Interviewer: The target is the bacterial ribonuclease VapC: MLVDTNIVSYFFRKDTRAAFYEPHVKGKTLFISFITVAELYKWPLERNWSDENKQRLIQYMRSYAVLPFDDQLAWKWAELTVAAKKAGNELSWADSWIAATALRHNLPLVTHNGKHFGKVPGVTLISENRENV

The starting binder is a nanobody, numbered sequentially along its chain: EVQLVESGGGLVQAGESLRLSCAASGSSISTYIPGWYRQPPGKQREGVAAINEDGNVEYAESVKGRFAISKANAKNTVYLQMNSLRPEDTAVYYCKVFNNFDSYWGQGTQVTVSS

Predicted complex (target, then binder):
Amino acid sequence: MLVDTNIVSYFFRKDTRAAFYEPHVKGKTLFISFITVAELYKWPLERNWSDENKQRLIQYMRSYAVLPFDDQLAWKWAELTVAAKKAGNELSWADSWIAATALRHNLPLVTHNGKHFGKVPGVTLISENRENV
Amino acid sequence: EVQLVESGGGLVQAGESLRLSCAASGSSISTYIPGWYRQPPGKQREGVAAINEDGNVEYAESVKGRFAISKANAKNTVYLQMNSLRPEDTAVYYCKVFNNFDSYWGQGTQVTVSS
């Protein structure tokens, strides 16, 4: 399964919303996009974390398999972005790369923002946000 | 290692209340996220309520305002107060606790709400 940045954050912070996603992800191989890695690394810098807290996050992120950038991902992103603009359903920069990663690797996407991704053809969504049904 | 035992389930009429209890043993649950889940007949297990270390709570929309989760760390116990019960609340109710490393389920307790 591909998980987005918010889902990783919920588990790391022990947010109560993690309880609604944990049954979906327990015992599965969990992937994150390269953009999720970048977003998570930005968090300690914005918050001026101690070295110990940065290392806790880095160690926790080792629970996820990173899907790196490649040319096939770039093509998928371009196709998705052009189609979304033509349909009036443009995604944010980070969400567009996450959606492209899910399509590139044919992975279900676990997200709390399923409404944003729900208009992307071919993405299988798992979301516990009521607005996503 | 944590073992969980649910109790308080049963048969009730619509509009009535039940209180579920989940007694934990083996280790303290104070550093876990406790939650209640349910499996309606013929459906997948779904999240109902959760409470974290700070006392923050989250509910499924279908139960918000009718159900209340609480915990007593001194008793190593999690509770679910279920008010204004409806037939669609009929399910096996499960207690679970988890953190980043471990998760533990209870055996489940049946709640049946007749009209």

Where do they meet?

Designer: On a mostly helical patch of the target, including F11, F12, A19, F20, E22 and Y60, with K14 and K26 in loops. Every structure and binding effect here is predicted by computation, not measured.

Interviewer: The first trial is N100Q, in the binder's CDR3. What happens?

Designer: Predicted affinity falls sharply. N100 rests against the target's Y60. Glutamine keeps the amide and reaches one carbon further, but the variant has no reliable pose to explain the loss.

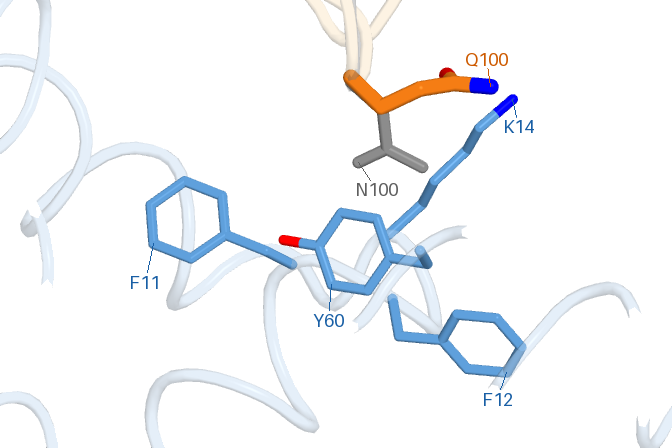
N100Q overlaid on the earlier pose near F11, F12, K14 and Y60, with the old side chain gray, the new one orange and target residues blue. Here and below, any dashes link polar atoms that lie close in one sampled model; the discussion ignores those that don't recur across predictions.

Interviewer: What about T31N in CDR1 with A50K in CDR2?

Designer: Predicted binding is much weaker. The binder's T31 backbone hydrogen-bonds to the target's K14, while A50 grazes the target's T16, A19 and F20. Lysine may not fit there, but with two mutations and no dependable pose, neither can be singled out.

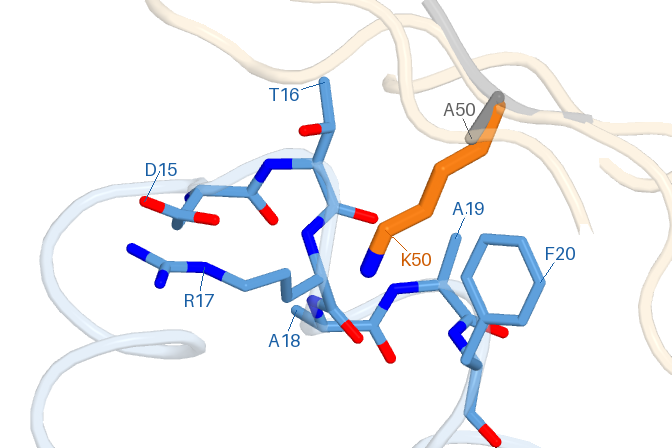
A50K overlaid on the earlier pose near the target's T16, A19 and F20.

Interviewer: And F98L, in CDR3?

Designer: It is predicted to destabilize the complex. The phenylalanine lies against the target's F11, A18, A19 and E22. Leucine is smaller and still hydrophobic, but this variant's placement is too uncertain to interpret.

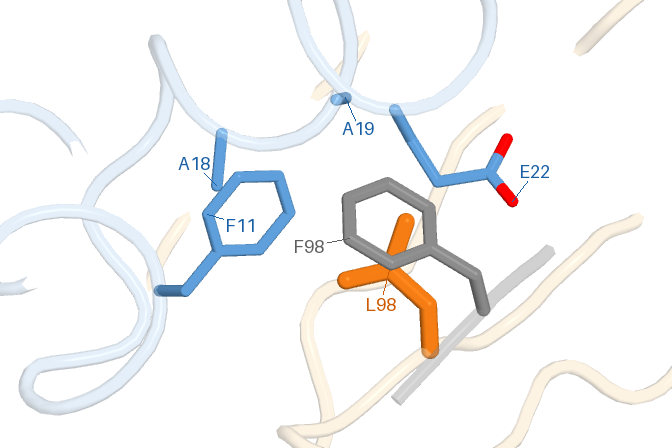
F98L beside the target's F11, A18, A19 and E22.

Interviewer: Suppose F98L and N100Q come together?

Designer: Predicted affinity rises sharply, making this the best design so far. L98 keeps the target's F11, A19 and E22, Q100 touches F11 as well as Y60, and the binder's F101 now meets Y60. Each mutation hurts alone, so they appear interdependent. Perhaps the smaller leucine lets the longer glutamine settle beside F11.

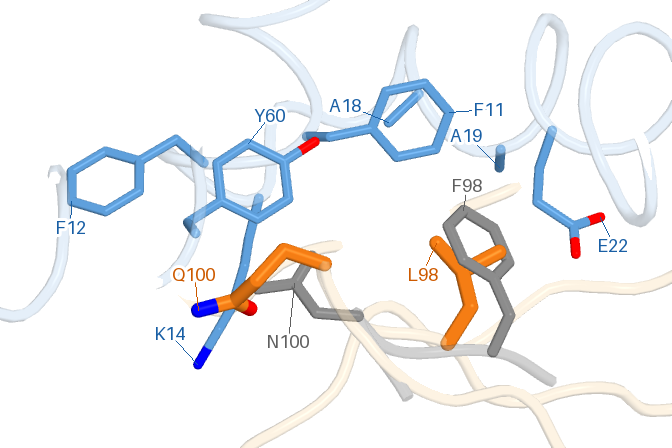
F98L and N100Q with the target's F11, A19, E22 and Y60.

Interviewer: Building on that pair, what does V57I do in CDR2?

Designer: Predicted binding is essentially unchanged, so valine stays. Either side chain only brushes the target's T16, and the extra carbon finds nothing new.

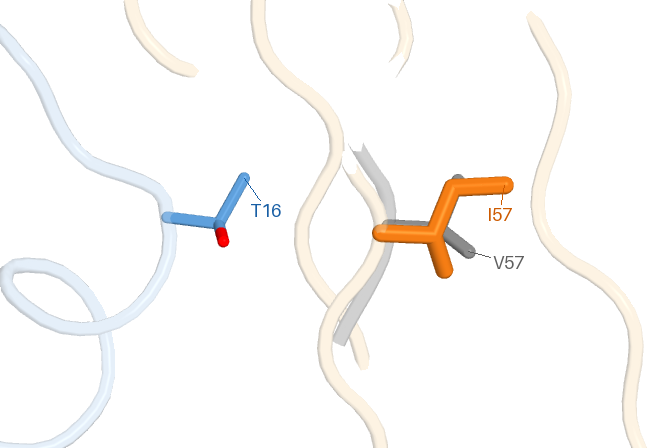
V57I beside the target's T16.

Interviewer: And N52Q, in the same loop?

Designer: Predicted affinity drops steeply. In the best design so far, N52 hydrogen-bonds to the backbone of the target's K14 and leans on T16. A longer amide may overshoot that snug spot, though no trustworthy pose shows it.

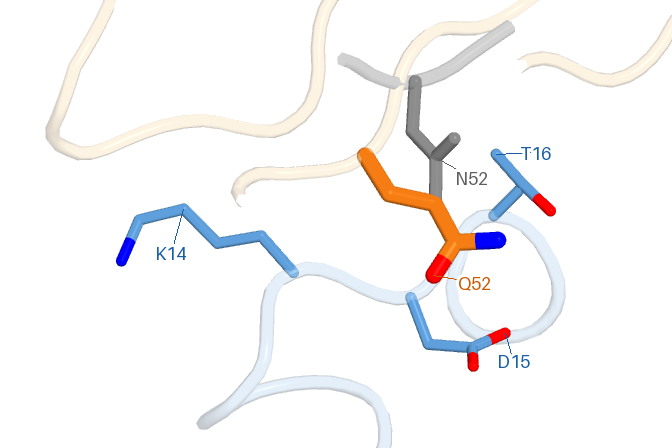
N52Q near the target's K14, D15 and T16.

Interviewer: How does P34A fare, in CDR1?

Designer: It is predicted to stabilize the complex, and it is kept. Neither residue steadily touches the target. Elsewhere, the binder's E53 gains a salt bridge to the target's K14, and Q100 nestles against the target's F12 and hydrogen-bonds to its backbone. Removing proline's backbone constraint may let the loops settle differently.

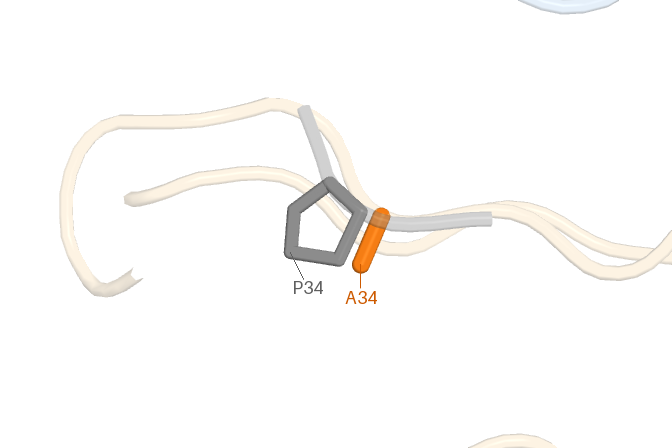
P34A, with no target residue close enough to draw.

Interviewer: What about L98P, in CDR3?

Designer: Predicted binding becomes far weaker. L98 now sits against the target's A19 and E22. Proline shortens that reach and restricts the backbone, plausibly distorting the loop, but no clear pose emerges.

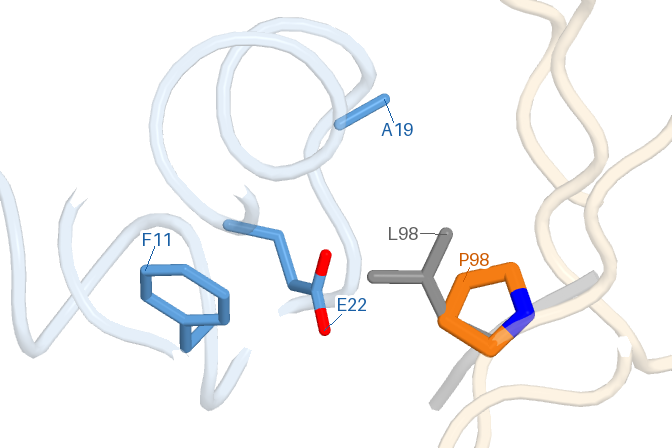
L98P overlaid on the earlier pose near the target's F11, A19 and E22.

Interviewer: And N56D, in CDR2?

Designer: Predicted affinity holds level, and the mutation is set aside. Both residues skim the target's T16, and the added negative charge finds no partner.

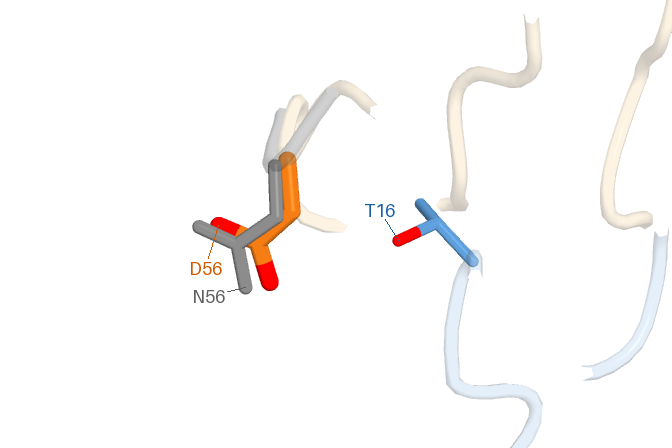
N56D beside the target's T16.

Interviewer: What if V57I is paired with F101L in CDR3?

Designer: Predicted binding stays about the same, so neither is adopted. I57 remains marginal. F101 touches only the target's Y60, whereas leucine also reaches F11, L30 and Y64. The binder's N99 gains a hydrogen bond to the target's K14 and Q100 meets F11, but E53 and Q100 both lose hold of K14. The gains and losses may cancel.

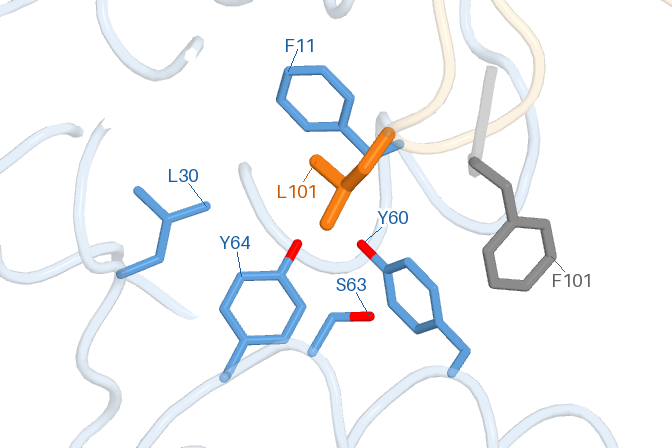
F101L among the target's F11, L30, Y60 and Y64.

Interviewer: How about Y59F, in CDR2?

Designer: Predicted affinity hardly moves, and tyrosine remains. Either ring just grazes the target's F20, so the hydroxyl seems to contribute little.

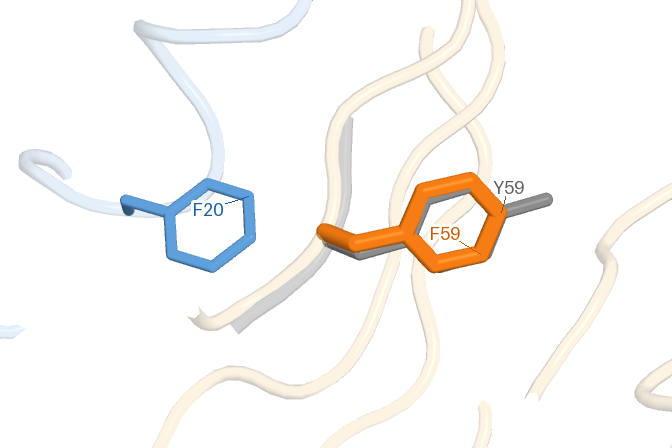
Y59F beside the target's F20.

Interviewer: And A50R, also in CDR2?

Designer: It is predicted to destabilize the complex severely, leaving no credible pose. Alanine sits close to the target's T16, A19 and F20. This time position 50 changes alone, and together with the lysine trial it suggests little room for a long, positive side chain.

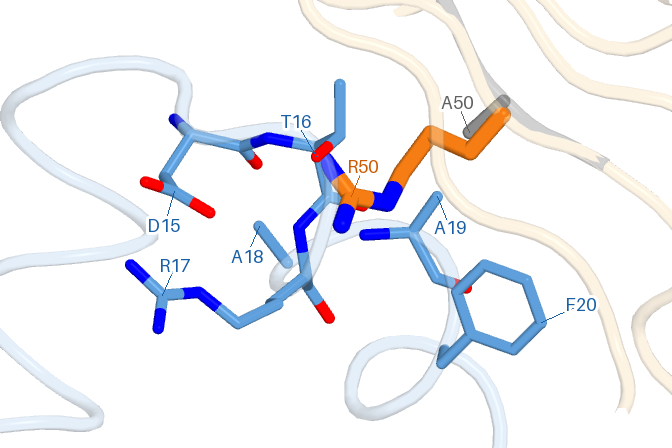
A50R overlaid on the earlier pose near the target's T16, A19 and F20.

Interviewer: What comes of combining I33V in CDR1, N56D in CDR2 and K96G in CDR3?

Designer: Predicted binding is stronger, and all three join the best design so far. V33 rests on the target's K14 as isoleucine does, and D56 stays peripheral. Glycine gives up K96's salt bridge with the target's E22, and N52 loses its hydrogen bond. In exchange, the binder's L98 reaches the target's A18, and S103 and W105 engage the target's K26. Removing lysine might let CDR3 draw closer, but this trial cannot assign the credit.

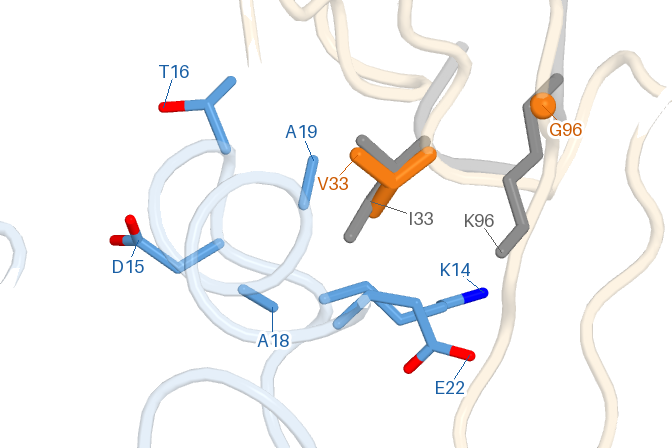
I33V and K96G with the target's K14, A19 and E22.

Interviewer: From there, what does S103Y do in CDR3?

Designer: Predicted affinity falls. Serine hydrogen-bonds to the target's E22 and K26, and its backbone bonds to K26 too. Tyrosine merely lies against them, and although the binder's W105 gains contact with E22, that apparently cannot replace the bonds.

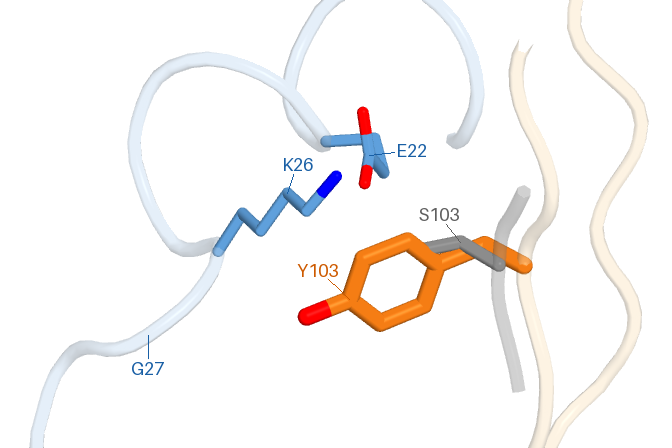
S103Y beside the target's E22 and K26.

Interviewer: And Q100D, in the same loop?

Designer: Predicted binding is much weaker. Aspartate forms salt bridges with the target's K14 and R56 and keeps Y60, but loses glutamine's packing and hydrogen bond at F12. The binder's T31 and E53 also lose their bonds to K14. The new charge pairs seem to cost more than they supply.

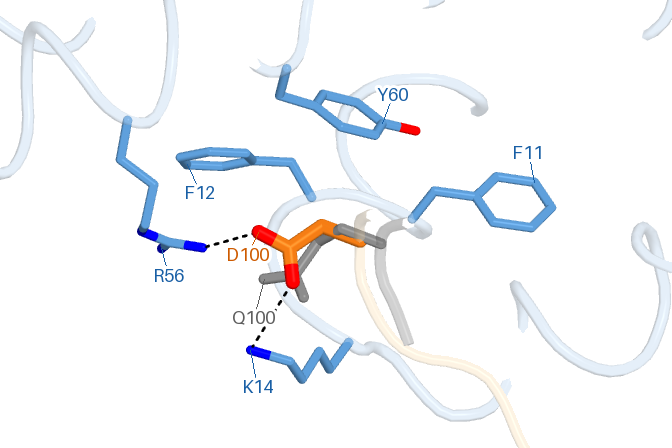
Q100D with the target's F12, K14, R56 and Y60.

Interviewer: What about the reversal D56N, in CDR2?

Designer: Predicted affinity is about level, so aspartate stays. Both barely reach the target's T16. The binder's N52 regains its hydrogen bond, while its K64 comes near the target's like-charged R130. This points to I33V, K96G or both as the source of the earlier gain.

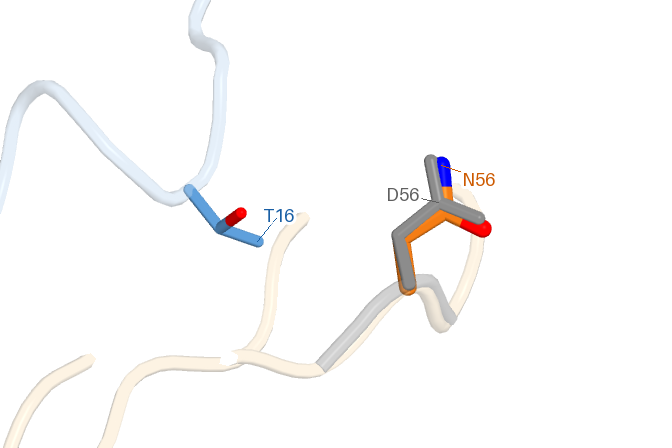
D56N beside the target's T16.

Interviewer: Which design is best overall?

Designer: The one carrying I33V, P34A, N56D, K96G, F98L and N100Q. Its predicted binding is far stronger than the starting binder's, and its modelled interface is confident.

Its sequence is: EVQLVESGGGLVQAGESLRLSCAASGSSISTYVAGWYRQPPGKQREGVAAINEDGDVEYAESVKGRFAISKANAKNTVYLQMNSLRPEDTAVYYCGVLNQFDSYWGQGTQVTVSS

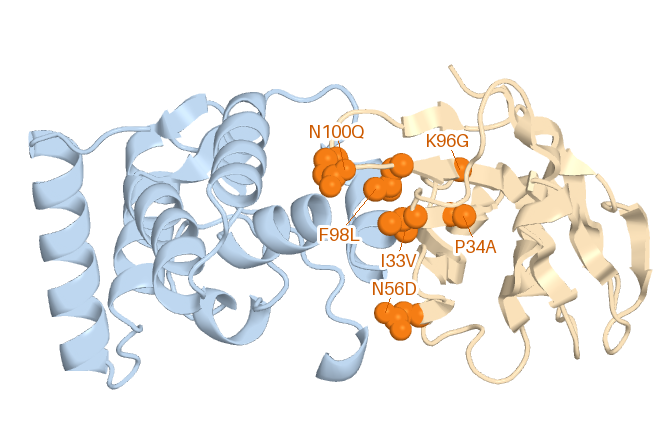
The whole final complex, with the target pale blue, the binder pale orange and side chains that differ from the start as orange spheres.

Interviewer: So what does this target want from a binder?

Designer: The predictions favor leucine at binder position 98 paired with glutamine at 100, covering the target's F11, F12, A19 and Y60. They favor a small hydrogen-bonding residue at 103 for the target's E22 and K26, and keeping T31, V33 and E53 around the target's K14. The binder's framework residues Y37, E61 and W105 meet the target's A19, R130 and K26, respectively.

Alanine suits binder positions 34 and 50, and asparagine suits 52. Positions 56, 57 and 59 tolerate conservative swaps, and 101 accepts either hydrophobic residue tried. The predictions disfavor long positive side chains at 50, glutamine at 52, proline at 98, aspartate at 100 and tyrosine at 103. Here, a good fit appears to matter more than extra salt bridges.